The target is proteinase inhibitor I4 serpin, from bacteria.

Target sequence: MKKECVAAILWLLLVGSTGQAADDLQAFPPAGAGMVRFVLPLPEQDDESAFKLELIVGKTVRIDAQNNYFFGGKIEEEVVHDLGTTLYRVSTIGPMAGTIMAVDANTPKVDRFITLGGGPYFIRYNSRLPVVIYVPEGASVRYRLWSAGPEIQVVGEG

Starting minibinder: DEIEEILEEVFEGFDKLKKEFKKKKLFKDDEELDDFFKELRKEFKKEFYRIKRKAEKRRRDRGDEEDILRELRRIRFRIYNDDGPIAEVPVR

The predicted pose of the binder on its target:
């Protein structure tokens, strides 16, 4: 028997597995009216349990730099039917709230990325699944990777 | 004491504004409205105690308790939609 026939059979089995993963990605719905879908693929890591992913949703607003602001809204998980995976959704963003420190008419406005209150929002790092998140038009999605230090240490008695 | 009374008065105003926002249907549902005001209370408390700590440090240096109360009563937050400001808390 030629080695090429065995390799072809193994390749077909591997392709079947990858085809199911591609079908999983296609199972995510398109964004509805007024919504935008963001997709973040995650690179494979040797020890993925050492990481977590912070999702950050917000809007850029031209406003003073002196006050602290946040948007109403929240990130929610939804189960994707028949796949046993999740998607993330922010259904609405707003209103915005902020402090009122004295700012005169000559205080410059700058572009600021104002985020949802109630954070940070952490999810598990799992490179086998893309992070799929739906947000209102005009919003954008950022992320931050968090990693554990390499060593677990002992706390002494006090 | 008077400091805690200020905070209680502010939160009573938050309850009134929350009811107004509910009537105007400014939020998709009651859960999002509740979450917004929960976050607003949290951020107000954070600013309130930040200013209180700073004022108490100055009071020990200067000994003027009425300046603390005055600063705490001036803390305000403003709420905005796409068209601009729509409310302030505490309400005037």
């Amino acid at each position: 028997m030629k080695k090429e026939c065995v390799a072809a059979i193994l390749w077909l089995l591997l392709v079947g597995s990858t085809g199911q993963a591609a079908d999983d990605l296609q199972a995510f719905p398109p964004a509805g009216a007024g919504m935008v879908r963001f997709v973040l693929p995650l690179p494979e890591q040797d020890d993925e349990s050492a990481f977590k992913l912070e999702l950050i949703v917000g809007k850029t607003v031209r406003i003073d730099a002196q006050n602290n602001y946040f948007f109403g809204g929240k990130i929610e998980e939804e189960v994707v039917h028949d796949l046993g995976t999740t998607l993330y959704r922010v259904s609405t963003i707003g209103p915005m709230a902020g402090t009122i420190m004295a700012v005169d008419a000559n205080t410059p406005k700058v572009d600021r990325f104002i985020t949802l209150g109630g954070g940070p929002y952490f999810i598990r790092y799992n490179s086998r699944l893309p992070v799929v998140i739906y947000v209102p038009e005009g919003a954008s999605v950022r992320y931050r990777l968090w990693s554990a230090g390499p060593e677990i240490q002992v706390v002494g008695e006090g | 004491d008077e400091i805690e009374e200020i905070l209680e008065e502010v939160f009573e105003g938050f309850d009134k504004l929350k009811k107004e926002f509910k009537k105007k249907k400014l939020f998709k549902d009651d859960e999002e409205l509740d979450d917004f005001f929960k976050e607003l209370r949290k951020e107000f408390k954070k600013e309130f105690y930040r200013i209180k700590r700073k004022a108490e440090k100055r009071r020990r240096d200067r000994g003027d308790e009425e300046d603390i109360l005055r600063e705490l009563r001036r803390i305000r937050f403003r709420i905005y939609n796409d068209d601009g400001p729509i409310a302030e808390v505490p309400v005037r």

All structures and outcomes here are computed rather than measured, so every statement about binding is a prediction from a modelled interface.

## Trial 1: Positions 79 and 80

The replacements p.Ile79Trp and p.Tyr80Phe alter the binder's first strand. Ile79 rests on target Pro95, while Tyr80 contacts target Tyr69 and Met96 and shares a backbone hydrogen bond with the latter. The variant is predicted to bind far worse, leaving the starting design as the incumbent. No reliable bound arrangement emerges. Tryptophan may be too bulky here, but this trial cannot separate the two changes.

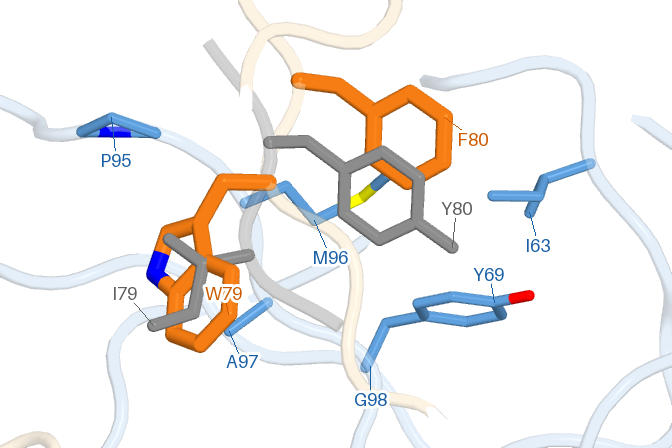
Replacements p.Ile79Trp and p.Tyr80Phe near target Tyr69, Pro95 and Met96, with old side chains gray, new ones orange and target residues blue. Throughout, dashed lines are the polar contacts of just the one model drawn; the description keeps to bonds found in a majority of the models.

## Trial 2: Position 40

In the binder's second helix, p.Leu40Val shortens a side chain lying against target Phe70. It comes out ahead in the prediction and is carried forward. Val40 only grazes Phe70, but binder Phe44 and Ile51 now reach target Thr99 and Met101, and binder Glu47 hydrogen-bonds to target Asn68. Binder Arg76 and Glu88 stop packing against target Ile100. A side chain branched nearer the backbone may let the helix settle more favorably.

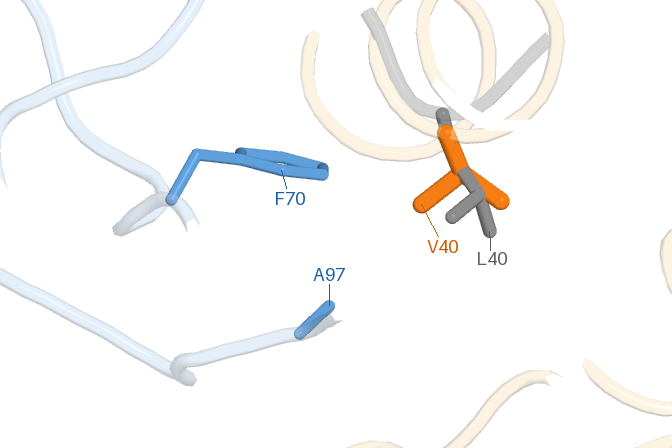
Replacement p.Leu40Val beside target Phe70 and Ala97.

## Trial 3: Position 76

The replacement p.Arg76Leu changes a strand residue whose backbone pairs with target Ile100. By the model, the variant is far less likely to bind, and it is dropped. It cannot be placed on the target with confidence. Leucine could make the same backbone hydrogen bond, so the contacts do not explain the loss.

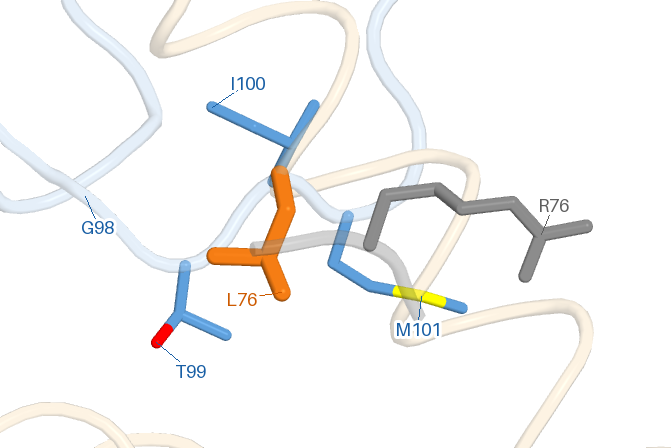
Replacement p.Arg76Leu, overlaid on the incumbent's pose, near target Thr99, Ile100 and Met101.

## Trial 4: Position 78

Binder Arg78 pairs its backbone with target Gly98 and leans on target Ile100. The replacement p.Arg78Gln is predicted to be severely damaging, so the incumbent stays. Gln78 keeps the hydrogen bond but loses Ile100, and binder Ile75 parts from target Met101. Glutamine probably offers too little nonpolar surface to cover the isoleucine.

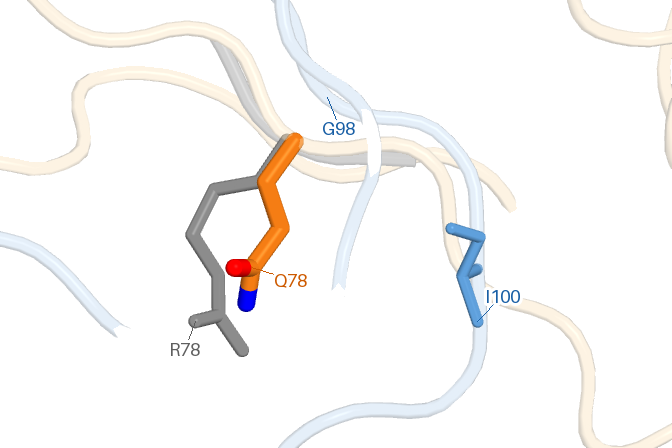
Replacement p.Arg78Gln with target Gly98 and Ile100.

## Trial 5: Positions 43 and 77

Here p.Glu43Arg accompanies p.Phe77Leu. On the binder's helix, Glu43 touches target Phe70; on its strand, Phe77 contacts target Phe70, Ala97, Gly98 and Thr99. The pair is predicted to bind better, and both replacements join the incumbent.

Arg43 still lies on Phe70 and adds a hydrogen bond to the backbone of target Tyr69, while Leu77 only brushes Ala97 and Gly98. Binder Val40 closes onto Phe70, and binder Lys28 gains a salt bridge to target Glu76. Arginine's reach as a hydrogen-bond donor may help, as may the room leucine frees, but neither can be credited alone.

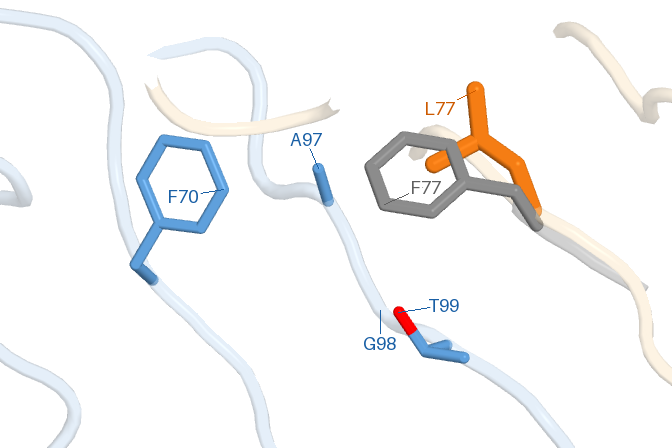
Replacement p.Phe77Leu near target Phe70, Ala97, Gly98 and Thr99.

## Trial 6: Positions 31 and 36

The second helix takes p.Glu31Asp and p.Phe36Tyr together. Binder Glu31 forms a salt bridge with target Lys74, and Phe36 sits among target Phe70, Gly72, Pro95 and Ala97. The prediction hardly moves, and neither is kept. Asp31 has no stable partner, while Tyr36 gives up Ala97 and hydrogen-bonds to the Pro95 backbone. The effects may be small or may cancel.

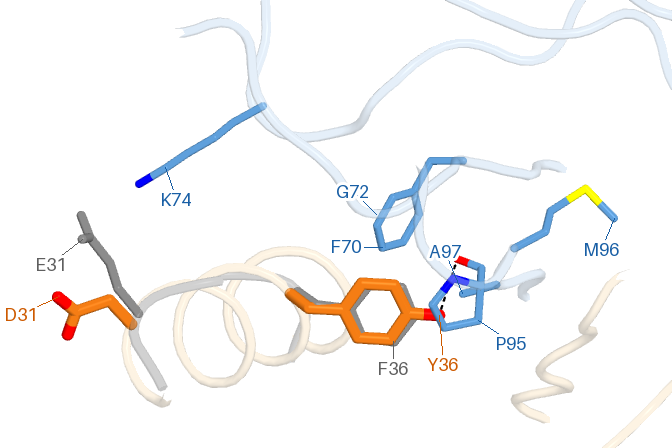
Replacements p.Glu31Asp and p.Phe36Tyr near target Phe70, Lys74 and Pro95.

## Trial 7: Position 80

Now alone, p.Tyr80Phe removes the hydroxyl from a binder ring touching target Ile63, Tyr69 and Met96. It is predicted to be tolerated, without displacing the incumbent. Phe80 loses Ile63 but retains the other contacts and the backbone bond, so the hydroxyl seems dispensable. This points to Trp79 as the problem in trial 1, although the surrounding design has since changed.

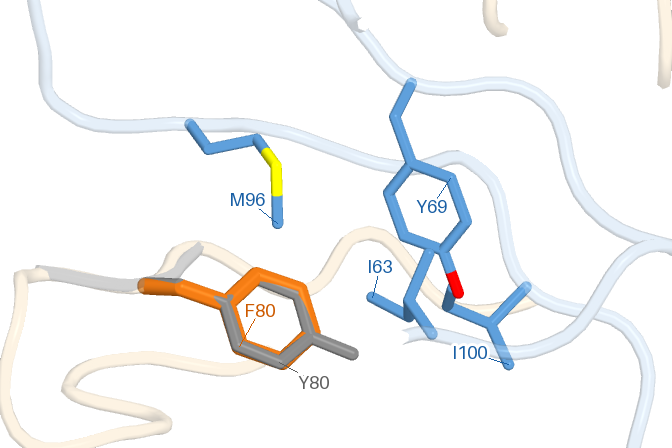
Replacement p.Tyr80Phe among target Ile63, Tyr69 and Met96.

## Trial 8: Position 32

The replacement p.Glu32Gln neutralizes a helix residue that touches target Lys74 and lies near the like charge of target Glu76. The variant scores level with the incumbent and is set aside. Gln32 makes only faint contact with target Lys74, Glu76 and Thr92. Any relief from repulsion may be offset by the looser contact with lysine.

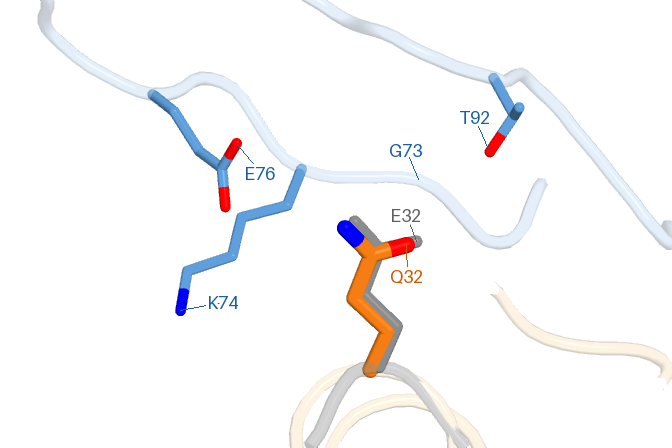
Replacement p.Glu32Gln near target Lys74, Glu76 and Thr92.

## Trial 9: Position 27

In a binder loop, p.Phe27Met replaces a ring resting on target Pro95. Predicted binding is about the same, so Phe27 remains. Methionine touches the same proline, suggesting that nonpolar surface suffices here without aromaticity.

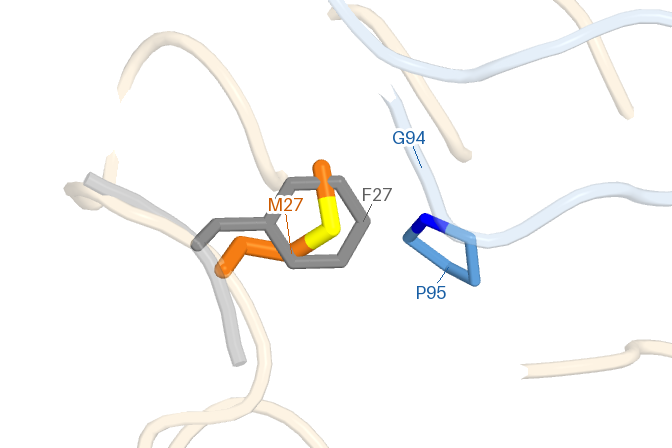
Replacement p.Phe27Met beside target Gly94 and Pro95.

## Trial 10: Position 39

The replacement p.Glu39Lys reverses the charge of a helix residue that contacts target Phe70 and Gly117 and hydrogen-bonds to the backbone of target Gly118. It comes out even in the prediction and is not adopted. Lys39 touches all three and bonds to the backbone of target Gly73 instead. Binder Glu32 gains a hydrogen bond to target Thr92, while binder Lys28 loses its salt bridge. Charge at position 39 appears to matter little.

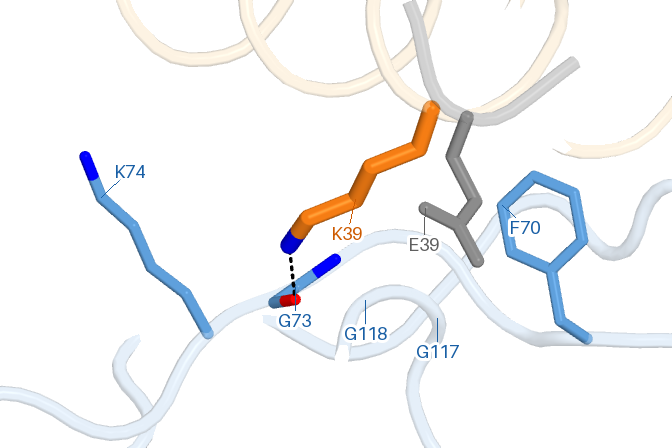
Replacement p.Glu39Lys near target Phe70, Gly73, Gly117 and Gly118.

## Trial 11: Positions 39 and 74

This trial combines p.Glu39Gln, at the same contact with target Phe70, Gly117 and Gly118, with p.Arg74Phe in the binder's third helix, where arginine skims target Ile100 and Met101. The model finds binding about equally likely, and the incumbent holds. Gln39 retains the packing, but binder positions 39 and 43 lose their hydrogen bonds to the target backbone. Phe74 merely grazes Ile100, probably too lightly to matter.

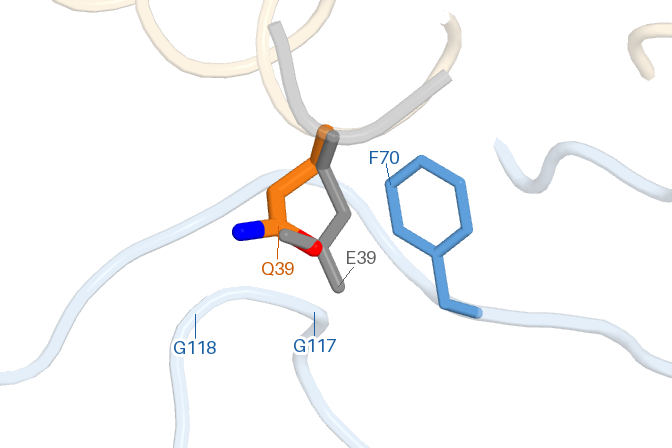
Replacement p.Glu39Gln with target Phe70, Gly117 and Gly118.

## Trial 12: Position 40

With p.Val40Ile, a binder side chain against target Phe70 grows by one carbon. The prediction is essentially unchanged, and valine stays. Ile40 touches both Phe70 and target Ala97. Since isoleucine is as large as leucine, the gain in trial 2 may reflect branching more than size.

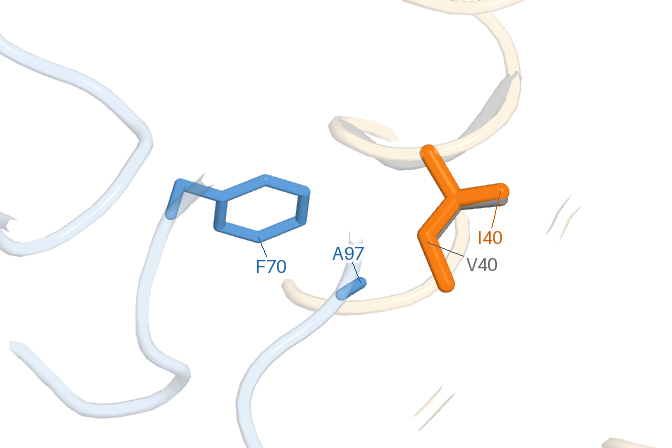
Replacement p.Val40Ile beside target Phe70 and Ala97.

## Trial 13: Position 80

The replacement p.Tyr80Val removes the binder ring that meets target Ile63, Tyr69 and Met96. This variant scores below the incumbent and is discarded. Val80 preserves the packing and backbone bond with Met96 but reaches neither Ile63 nor Tyr69. Because phenylalanine also loses Ile63 and is tolerated, contact with Tyr69 is the likelier need.

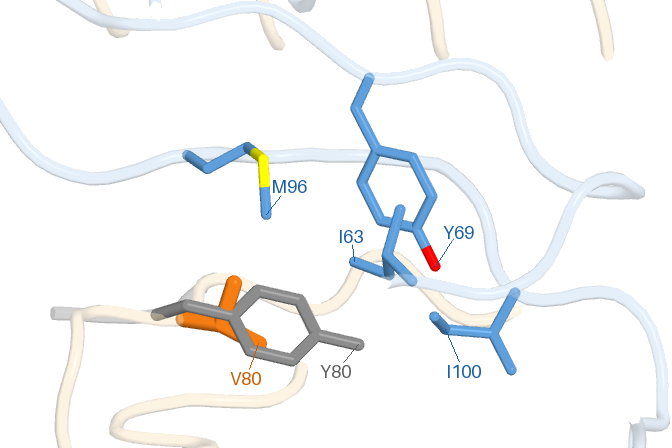
Replacement p.Tyr80Val among target Ile63, Tyr69 and Met96.

## Trial 14: Position 39

In p.Glu39Met, a nonpolar chain replaces the glutamate that lies on target Phe70 and Gly117 and bonds to target Gly118. It is predicted to be neutral and is not retained. Met39 lacks that bond but contacts target Phe70, Gly72 and Gly117. Binder Arg43 gains a hydrogen bond to the Gly117 backbone, while binder Phe36 loses target Phe70 and Ala97, so gains and losses may balance.

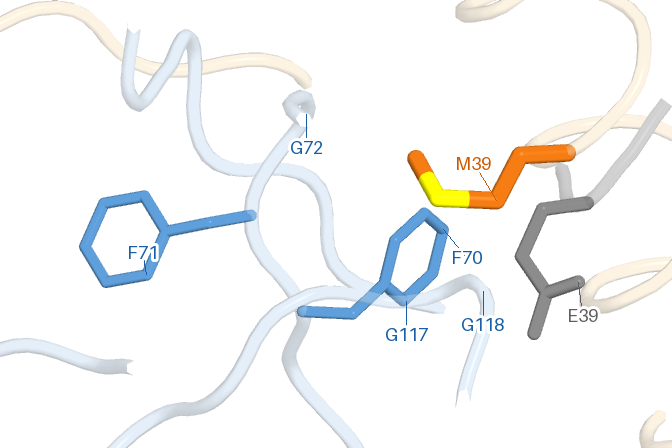
Replacement p.Glu39Met near target Phe70, Gly72 and Gly117.

## Trial 15: Position 78

The replacement p.Arg78Val puts a short, branched residue where the binder's arginine pairs with target Gly98 and covers target Ile100. The variant is predicted to bind about as well, leaving the incumbent in place. Val78 maintains both interactions. Set against glutamine in trial 4, this suggests that nonpolar contact with Ile100 matters more than positive charge.

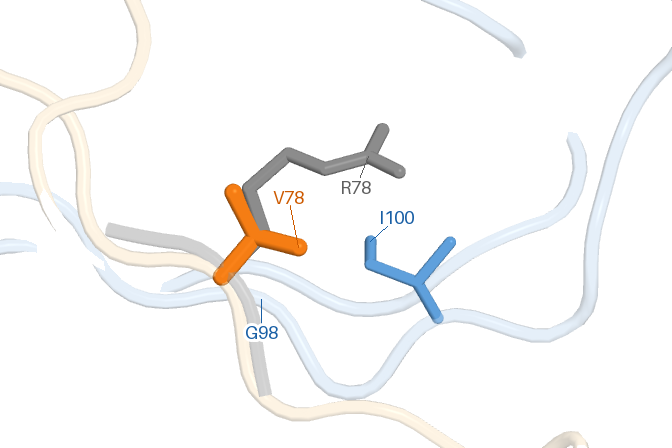
Replacement p.Arg78Val with target Gly98 and Ile100.

## Trial 16: Position 39

With p.Glu39Ile, a branched hydrocarbon takes over the glutamate's place against target Phe70, Gly117 and Gly118. It scores alongside the incumbent, which is retained. Ile39 touches all three without the hydrogen bond, and neighboring contacts shift much as they do with methionine. Packing here seems achievable with quite different side chains.

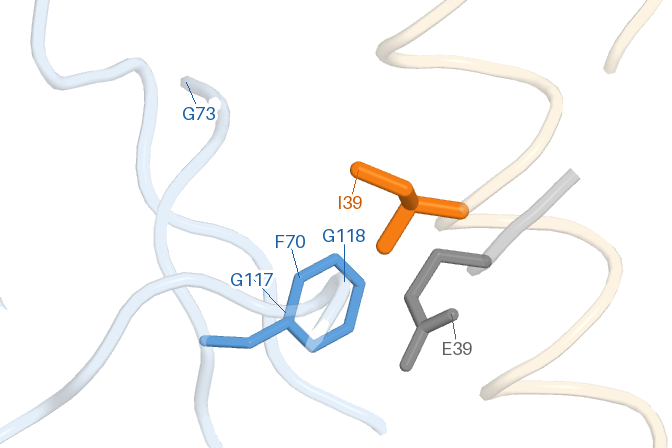
Replacement p.Glu39Ile near target Phe70, Gly117 and Gly118.

## What the predictions favor

The best design carries p.Leu40Val, p.Glu43Arg and p.Phe77Leu. Its interface is modelled with confidence, and it is predicted to bind far better than the start.

Final sequence: DEIEEILEEVFEGFDKLKKEFKKKKLFKDDEELDDFFKEVRKRFKKEFYRIKRKAEKRRRDRGDEEDILRELRRIRLRIYNDDGPIAEVPVR

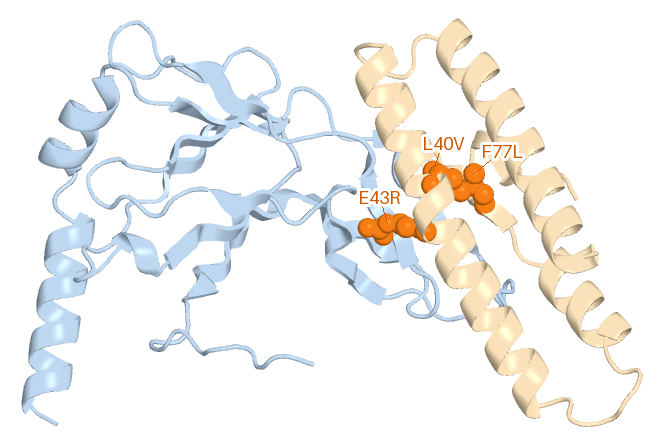
The final complex, with the target pale blue, the binder pale orange and the side chains from p.Leu40Val, p.Glu43Arg and p.Phe77Leu as orange spheres.

The predictions favor a binder strand whose positions 76, 78 and 80 pair with the backbone of target Ile100, Gly98 and Met96. Side chains matter too: arginine is preferred to leucine at 76, position 78 needs nonpolar contact with Ile100, supplied by arginine or valine, and position 80 needs an aromatic ring reaching target Tyr69.

Alongside the strand, they favor a helix covering target Phe70, with valine or isoleucine at binder position 40 and with Arg43 accompanied by Leu77 on the strand. Binder Phe27, Phe36 and Ile79 provide nonpolar cover for target Pro95, and methionine also serves at 27. Acidic binder residues at 31 and 35 meet target Lys74, while position 39 accepts charged, polar and nonpolar residues alike.

The predicted losses all arise on the binder's strand. The choices to avoid are leucine at 76, glutamine at 78, valine at 80 and, probably, tryptophan at 79.